Designing a nanobody against a bacterial nucleotidyltransferase

The target is a bacterial nucleotidyltransferase: MERIPVDRLVEICRAHGTKSVALFGSVVRGDAGPDSDIDVLVEFGRPVGLLALVRLERELSEAMGRDVDLLTSDAISPHLRDEILRSRQVVYEATG

The starting nanobody, numbered sequentially along its chain: QVQLQESGGGLVQAGGSLRLSCAASGYTDYINIMGWYRQAPGKEREFVAAILYNGNTNYADSVKGRFTISRDNAKNTVYLQMNSLKPEDTAVYYCAAGLSARRLGDYWGQGTQVTVSS

Modelled complex:
Amino acid sequence: MERIPVDRLVEICRAHGTKSVALFGSVVRGDAGPDSDIDVLVEFGRPVGLLALVRLERELSEAMGRDVDLLTSDAISPHLRDEILRSRQVVYEATG
Amino acid sequence: QVQLQESGGGLVQAGGSLRLSCAASGYTDYINIMGWYRQAPGKEREFVAAILYNGNTNYADSVKGRFTISRDNAKNTVYLQMNSLKPEDTAVYYCAAGLSARRLGDYWGQGTQVTVSS
Repeated sequence: MERIPVDRLVEICRAHGTKSVALFGSVVRGDAGPDSDIDVLVEFGRPVGLLALVRLERELSEAMGRDVDLLTSDAISPHLRDEILRSRQVVYEATG
Repeated sequence: QVQLQESGGGLVQAGGSLRLSCAASGYTDYINIMGWYRQAPGKEREFVAAILYNGNTNYADSVKGRFTISRDNAKNTVYLQMNSLKPEDTAVYYCAAGLSARRLGDYWGQGTQVTVSS
């Protein structure tokens, strides 16, 4: 069972004020094992500080039972951002 | 494949200031968070400050208001301005870097000594 409980992941992210959630990395490519990291890209509806990211990352990791790497597009280098945006799978986006 | 090189450590009187620098080289495209830890003799390594690529920061309570972290993304360099130094700030200061907050510390520098005399 290598599937991610996406509904729960999205529920937690929404509770933290995110307006979009995407997966990327090995879980999207289909080569993830059961213990592979879950790479998550979020966008918030408002500016958030680094501590807020740390708390959400930790909560996601606990809920998923696997390590979660949490990024936001405005907080990463342009090259990495472009790579992620090309390959990501959006699993939640607010209507508006 | 990432190398971190600290500079700027030294001996300073209490109340004084120092500025640490840490330059990253190698495959730096995956370096998004940079930061500083410190380790005093006989103590565990402790978090000091971190900064994201976009400039968002976080500080340990013990240094808030006295230390300022900043970065120059064009140079892949992070700085720690340390003001109002106290003897308890004496430690080896380590630069750290990584992809995400959880990964801060995937890469470490060799450390630079800061000694604050009373």

All structures and effects described here come from computer prediction, and no binding was measured.

What happens when the binder's Ala50 is mutated to Ser and Leu99 to Arg? The design is predicted to bind far worse. Position 50, in CDR2, only grazes target Leu50 either way. In CDR3, Arg99 trades packing on target Leu71 for salt bridges to Asp39 and Asp69 and a contact with Leu80, while binder Ser100 stops packing on Asp69. New salt bridges do not guarantee a gain, perhaps because burying charge is costly.

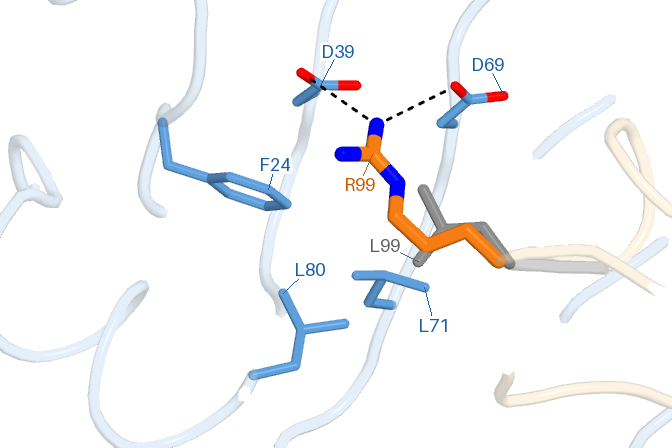
Leu99 to Arg near target Asp39, Asp69, Leu71 and Leu80, with the old side chain gray, the new one orange and target residues blue. Throughout, dashed lines are the polar contacts of just the one model drawn; only those that persist from model to model count as bonds in the text.

How about Asn56 to Gln in CDR2, with Ala101 to Arg in CDR3? Predicted binding is far worse, and the nanobody has no reliable placement. In the parent, Asn56 hydrogen bonds to the backbone of target Val48, and Ala101 lies lightly against target Leu50, Val54 and Glu57. Gln may overreach that bond, or Arg may fit poorly on the partly hydrophobic helix.

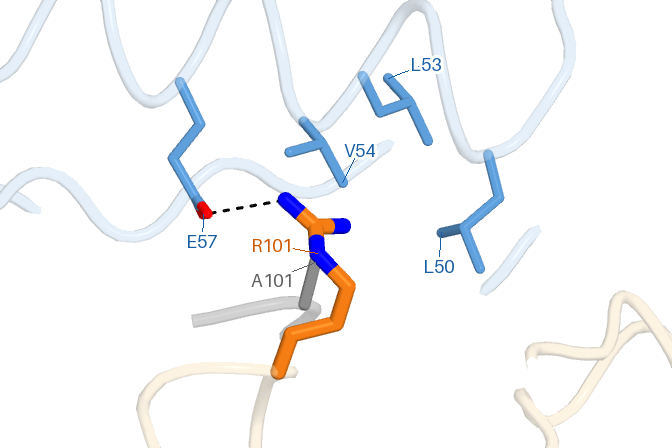
Ala101 to Arg beside target Leu50, Leu53, Val54 and Glu57.

Suppose Leu52 goes to Thr and Ser100 to Asn? This design is predicted to bind far worse. The shorter Thr52 keeps target Leu50 but no longer reaches Ala75. Ser100 packs on target Asp69 and hydrogen bonds to it, whereas Asn100 only brushes that area. Binder Arg102 also loses its backbone bond to target Glu57, and a new bond from binder Asn54 to the target's Asp74 backbone evidently does not compensate.

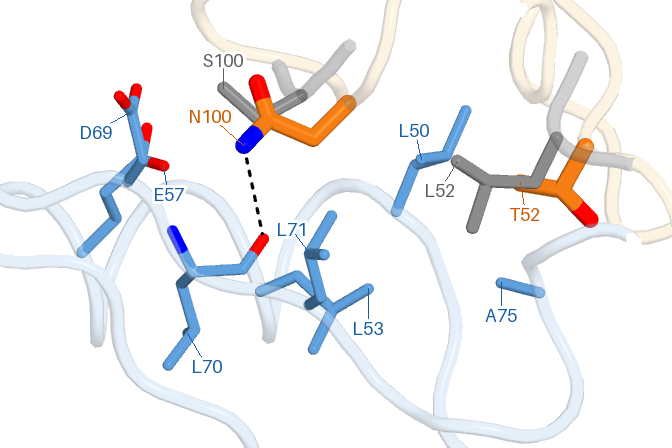
Ser100 to Asn and Leu52 to Thr, with target Leu50, Glu57, Asp69 and Ala75.

What do Ser100 to Leu and Arg103 to Lys do within CDR3? The pair is predicted to bind far worse, with no dependable pose. Lys retains the positive charge that Arg103 uses to pair with target Asp37, but Leu has no hydroxyl to offer target Asp69. That makes position 100 the likelier cause.

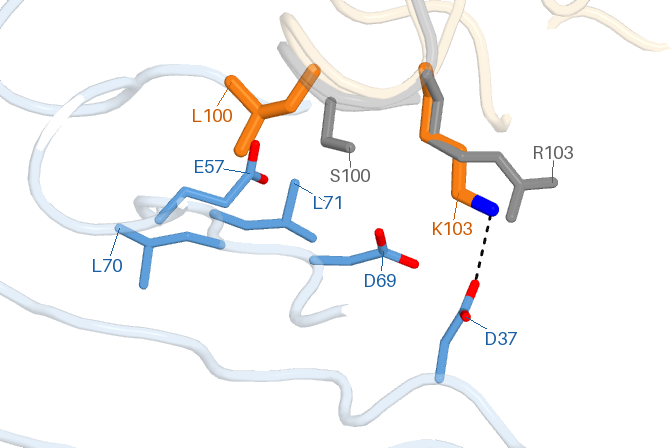
Ser100 to Leu and Arg103 to Lys, near target Asp37, Glu57 and Asp69.

And if Ala101 becomes Pro while Arg102 becomes Asn? The design is predicted to bind better and becomes the parent. Pro101 packs against target Leu53, Val54 and Glu57, where Ala made only glancing contact, and its ring may also stiffen the loop. Asn102 gives up salt bridges to target Asp37, Asp67 and Asp69, but keeps hydrogen bonds to Glu57 and the Val68 backbone and adds one to Ser61. Those salt bridges appear dispensable in this pairing, though neither mutation can be credited alone.

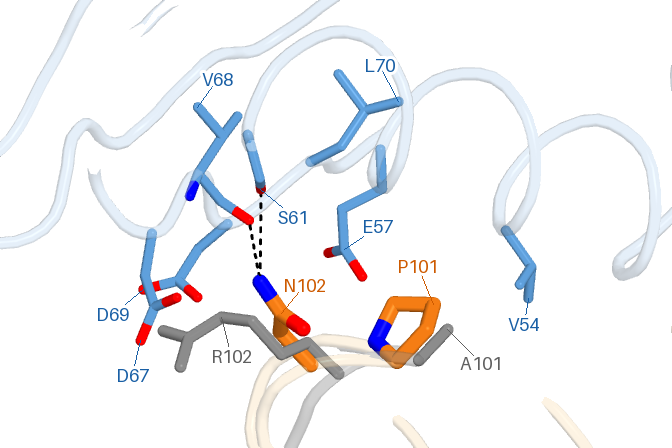
Arg102 to Asn and Ala101 to Pro, with target Val54, Glu57, Ser61, Val68 and Asp69.

What comes of Leu99 to Tyr together with Pro101 to Ile? Binding is predicted to be worse than the parent's. Tyr99 extends from target Leu71 to Asp69 and Leu80, and Ile101 shifts from target Glu57 toward Leu50. Binder Asp29, Tyr53 and Asn54 gain contacts, but Ser100 loses a hydrogen bond to target Glu57, and Tyr30 and Ile33 lose packing. Without proline, the loop may be less well held.

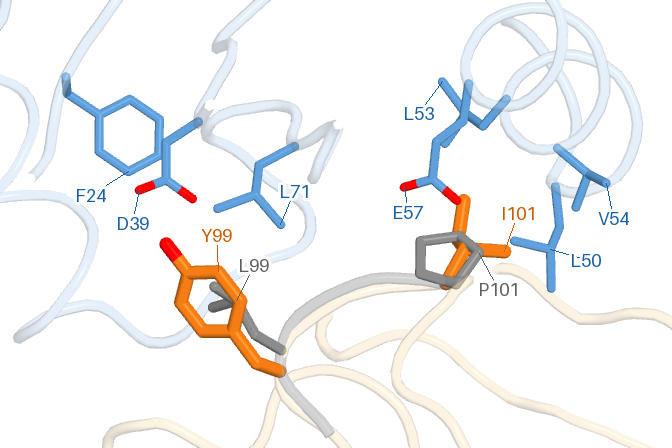
Pro101 to Ile and Leu99 to Tyr, with target Phe24, Leu50, Val54, Glu57 and Leu71.

What if Leu99 to Tyr is paired instead with Ile51 to Leu in CDR2? This version is predicted to bind far worse, and its position on the target is uncertain. Ile51 hardly touches target Leu50, so any harm from replacing it may come through the nanobody's own packing. The contacts do not settle the matter.

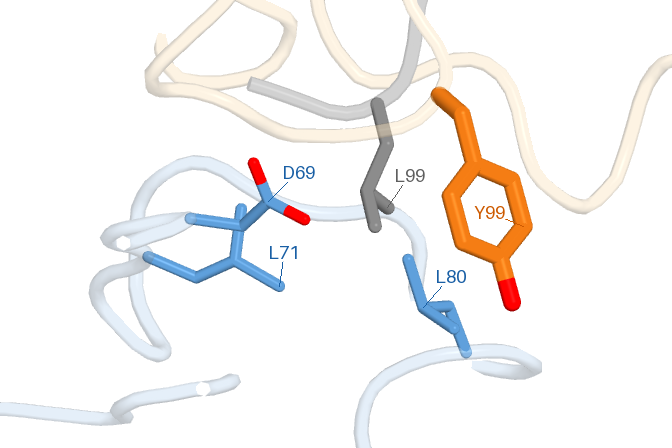
Leu99 to Tyr, laid onto the parent's pose, near target Asp69, Leu71 and Leu80.

How does the binder fare with Tyr30 to His in CDR1 and Leu99 to Phe? It is predicted to bind better, and both mutations are carried forward. Phe99 keeps target Leu71 and also reaches Phe24, Asp69 and Leu80, a largely hydrophobic patch that plausibly suits a nonpolar ring. His30 stays on target Leu80 but loses the packing and hydrogen bond to Glu83. Binder Asp29 and Asn54 gain hydrogen bonds to target Ser77 and Asp74, and Tyr53 gains packing on Ala75.

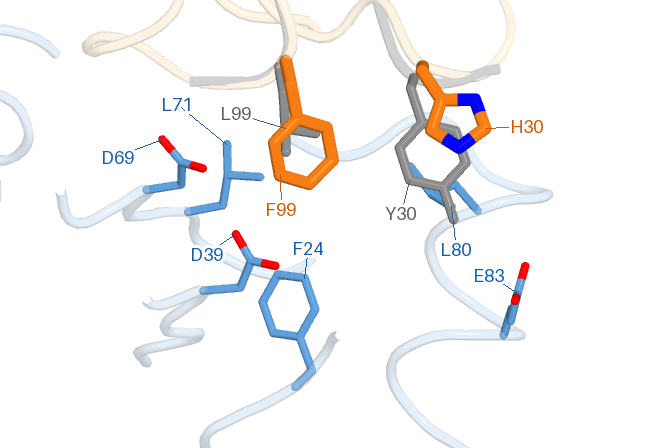
Leu99 to Phe and Tyr30 to His, with target Phe24, Asp69, Leu71, Leu80 and Glu83.

What about two histidines, Asn32 to His in CDR1 and Arg103 to His in CDR3? The prediction is far worse binding, without a trustworthy pose. In the parent, Asn32 packs on target Ile76 and hydrogen bonds to the Ser77 backbone, where a ring may not fit. His103 is shorter than Arg and mostly neutral, so it would probably forfeit the salt bridge to target Asp37.

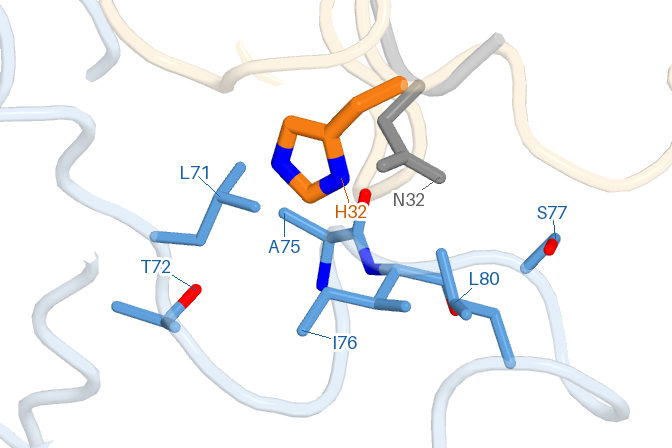
Asn32 to His, laid onto the parent's pose, near target Ala75, Ile76 and Ser77.

Where do Leu52 to Asn and Ser100 to Leu lead? They lead to far worse predicted binding and no settled placement. The mutations put a polar group against target Leu50 and Ala75, and a nonpolar one against target Asp69, so both look mismatched. Every replacement of Ser100 has accompanied a large drop, though always with a second mutation.

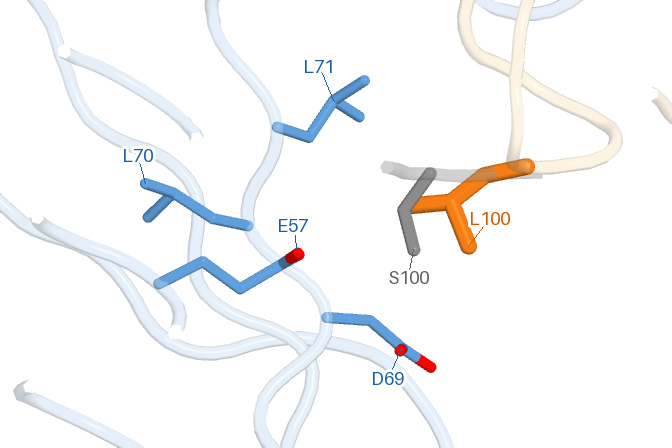
Ser100 to Leu beside target Glu57, Asp69, Leu70 and Leu71.

What follows from His30 to Leu and Phe99 to Asn? The nanobody is predicted to bind far worse. Leu30 leaves target Leu80 and finds no stable partner. Asn99 merely skims target Leu71, abandoning Phe24, Asp69 and Leu80. Binder Asp29 picks up packing on target His79, but that seems little return for uncovering a hydrophobic patch.

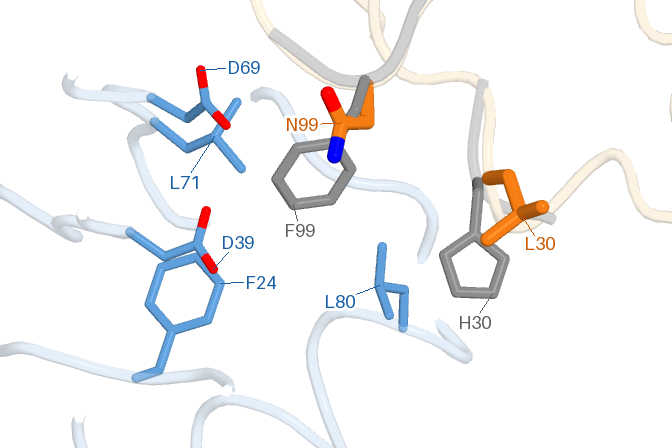
Phe99 to Asn and His30 to Leu, with target Phe24, Asp69, Leu71 and Leu80.

Now, what of Asn32 to Trp, with Thr57 to Tyr in CDR2? This design is predicted to bind far worse, and no convincing complex emerges. Thr57 scarcely meets target Leu50, so its contacts explain little. Trp32, like His32 before it, may be too bulky to sit beside target Ile76 and Ser77.

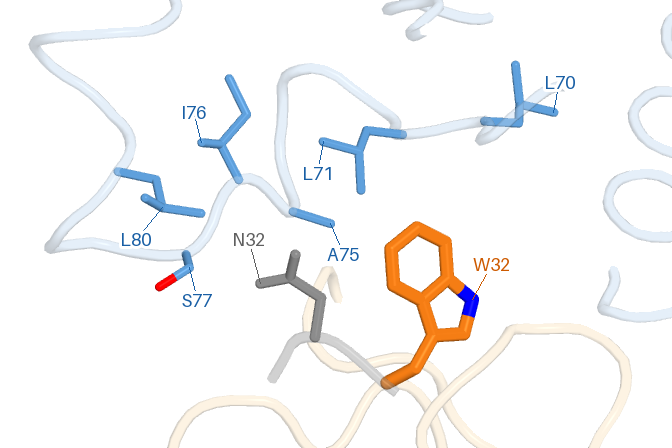
Asn32 to Trp near target Leu71, Ala75, Ile76, Ser77 and Leu80.

What happens with Asn32 to Ser and Arg103 to Lys? Predicted binding is better, making this the new parent. Lys103 keeps the salt bridge to target Asp37 and adds bridges to Asp67 and Asp69, engaging the acidic cluster that Arg102 once held. Ser32 lets go of target Ile76 and Ser77 and only grazes Leu71 and Ala75. Binder Asp29 gains a hydrogen bond to target His79, while His30 and Phe99 come off target Leu80. Lys103 is evidently acceptable here, which strengthens the suspicion that Leu100 caused the earlier drop.

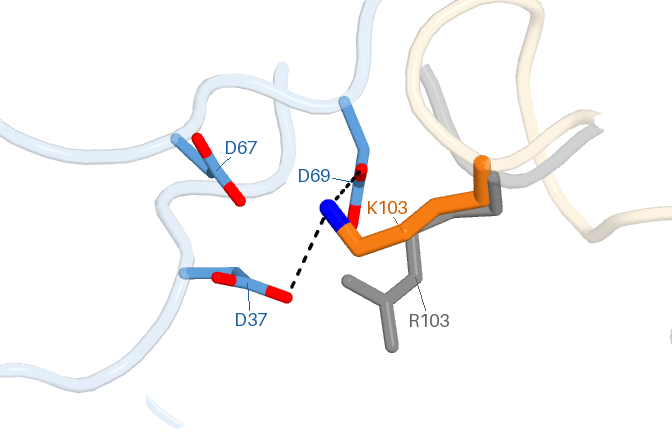
Arg103 to Lys among target Asp37, Asp67 and Asp69.

How do two leucines in CDR3 behave, Phe99 to Leu and Asn102 to Leu? The design is predicted to bind far worse, with no reliable pose. Leu99 reached only target Leu71 in earlier designs, so it probably gives up Phe24 and Asp69. Leu102 could still make the backbone hydrogen bond to target Glu57, but would place a nonpolar side chain beside that acid.

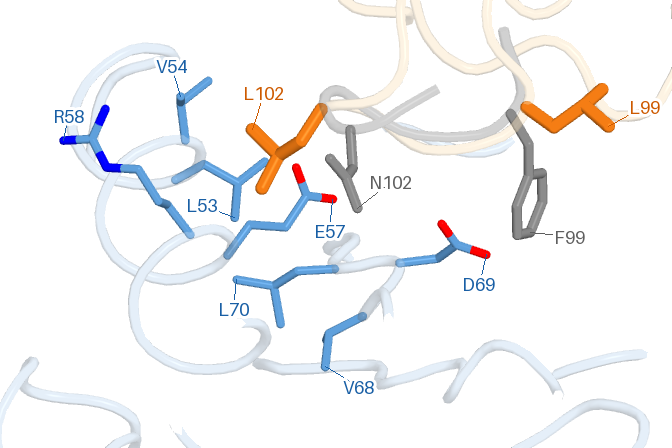
Asn102 to Leu and Phe99 to Leu, laid onto the parent's pose, with target Val54, Glu57, Val68 and Asp69.

And Asp29 to Ile in CDR1, combined with Tyr53 to His in CDR2? Again the design is predicted to bind far worse, and its placement is unresolved. Ile29 cannot make Asp's side-chain hydrogen bond to target His79. Tyr53 lies across the target from Ala75 to Pro78, and a smaller, more polar ring may cover that stretch less well.

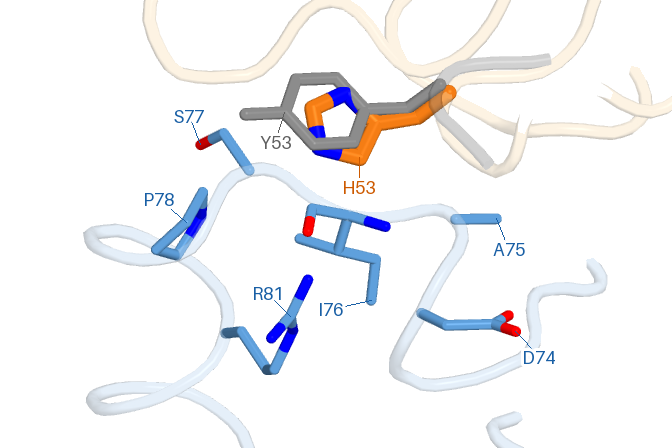
Tyr53 to His, laid onto the parent's pose, near target Ala75, Ile76, Ser77 and Pro78.

What is the effect of Asp29 to Glu and Asn102 to His? Together they give far worse predicted binding. Glu29 keeps the backbone bond to target Ser77, but packs on His79 instead of hydrogen bonding to it. His102 still packs on target Glu57 and now bonds to the Leu70 backbone, yet both it and binder Ser100 lose their hydrogen bonds to Glu57. Even modest changes in shape seem able to unsettle this polar network.

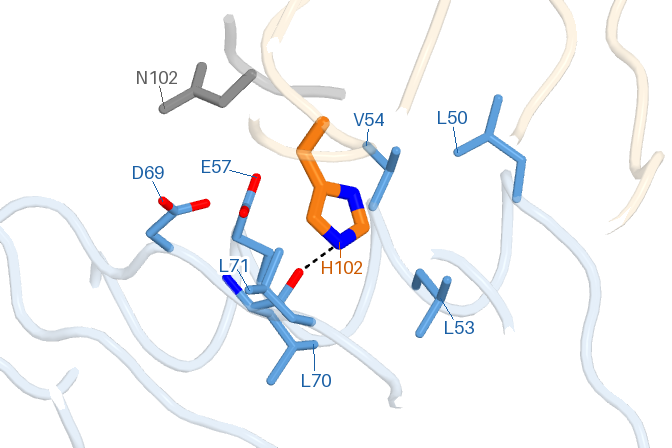
Asn102 to His, with the parent laid onto the new pose, near target Glu57, Asp69 and Leu70.

What about Ser32 to Asn with Phe99 to Tyr? The design is predicted to bind worse, so the parent stays. Asn32 recovers target Ile76 and the Ser77 backbone, and binder His30 returns to target Leu80, but binder Asp29 loses its bond to His79. Tyr99 gains target Leu80 and loses Phe24. Every design with Tyr99 has fallen behind its parent, which suggests the hydroxyl is unwelcome, although that mutation is never tested alone.

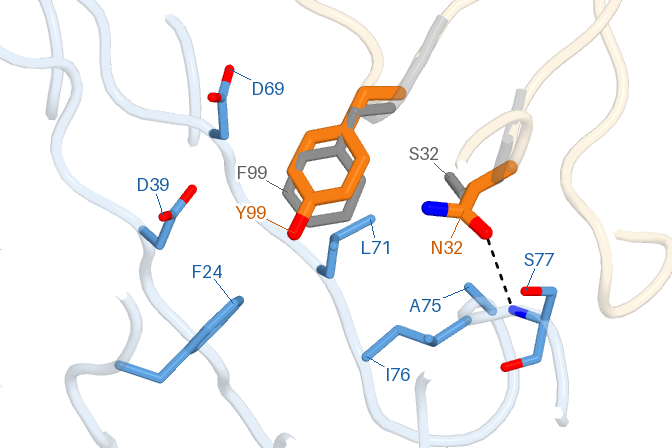
Phe99 to Tyr and Ser32 to Asn, with target Phe24, Leu71, Ile76 and Ser77.

The best design overall carries Tyr30 to His, Asn32 to Ser, Leu99 to Phe, Ala101 to Pro, Arg102 to Asn and Arg103 to Lys. It is predicted to bind far better than the starting nanobody, with a confidently modelled interface.

Its sequence is: QVQLQESGGGLVQAGGSLRLSCAASGYTDHISIMGWYRQAPGKEREFVAAILYNGNTNYADSVKGRFTISRDNAKNTVYLQMNSLKPEDTAVYYCAAGFSPNKLGDYWGQGTQVTVSS

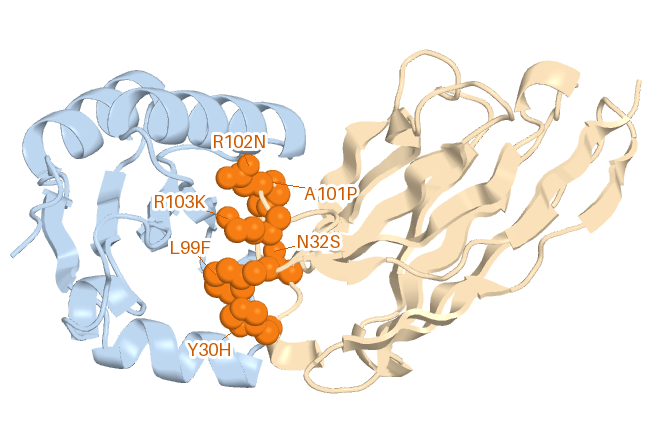
The final complex, with the target pale blue, the binder pale orange and the side chains that differ from the start as orange spheres.

So what does this target want from a binder? With the caution that every mutation came in a pair, the predictions favor a CDR3 that matches both hydrophobic and acidic surfaces. That means Phe99 on target Phe24 and Leu71, a small hydroxyl at 100 for target Glu57 and Asp69, and Pro101 against the helix bearing Leu50 and Val54. They also favor a compact, polar Asn102 beside target Glu57, and Lys103 for the cluster of Asp37, Asp67 and Asp69.

In the other loops, the predictions favor keeping Ile33 and Leu52 on target Leu50, Tyr53 across target Ala75 to Pro78, and hydrogen bonds from Asp29, Asn54 and Asn56 to target His79, Asp74 and the Val48 backbone, respectively. They weigh against rings at binder position 32, polar replacements at 52, charged or polar groups at 99, anything larger than Ser at 100, and loss of the positive charge at 103.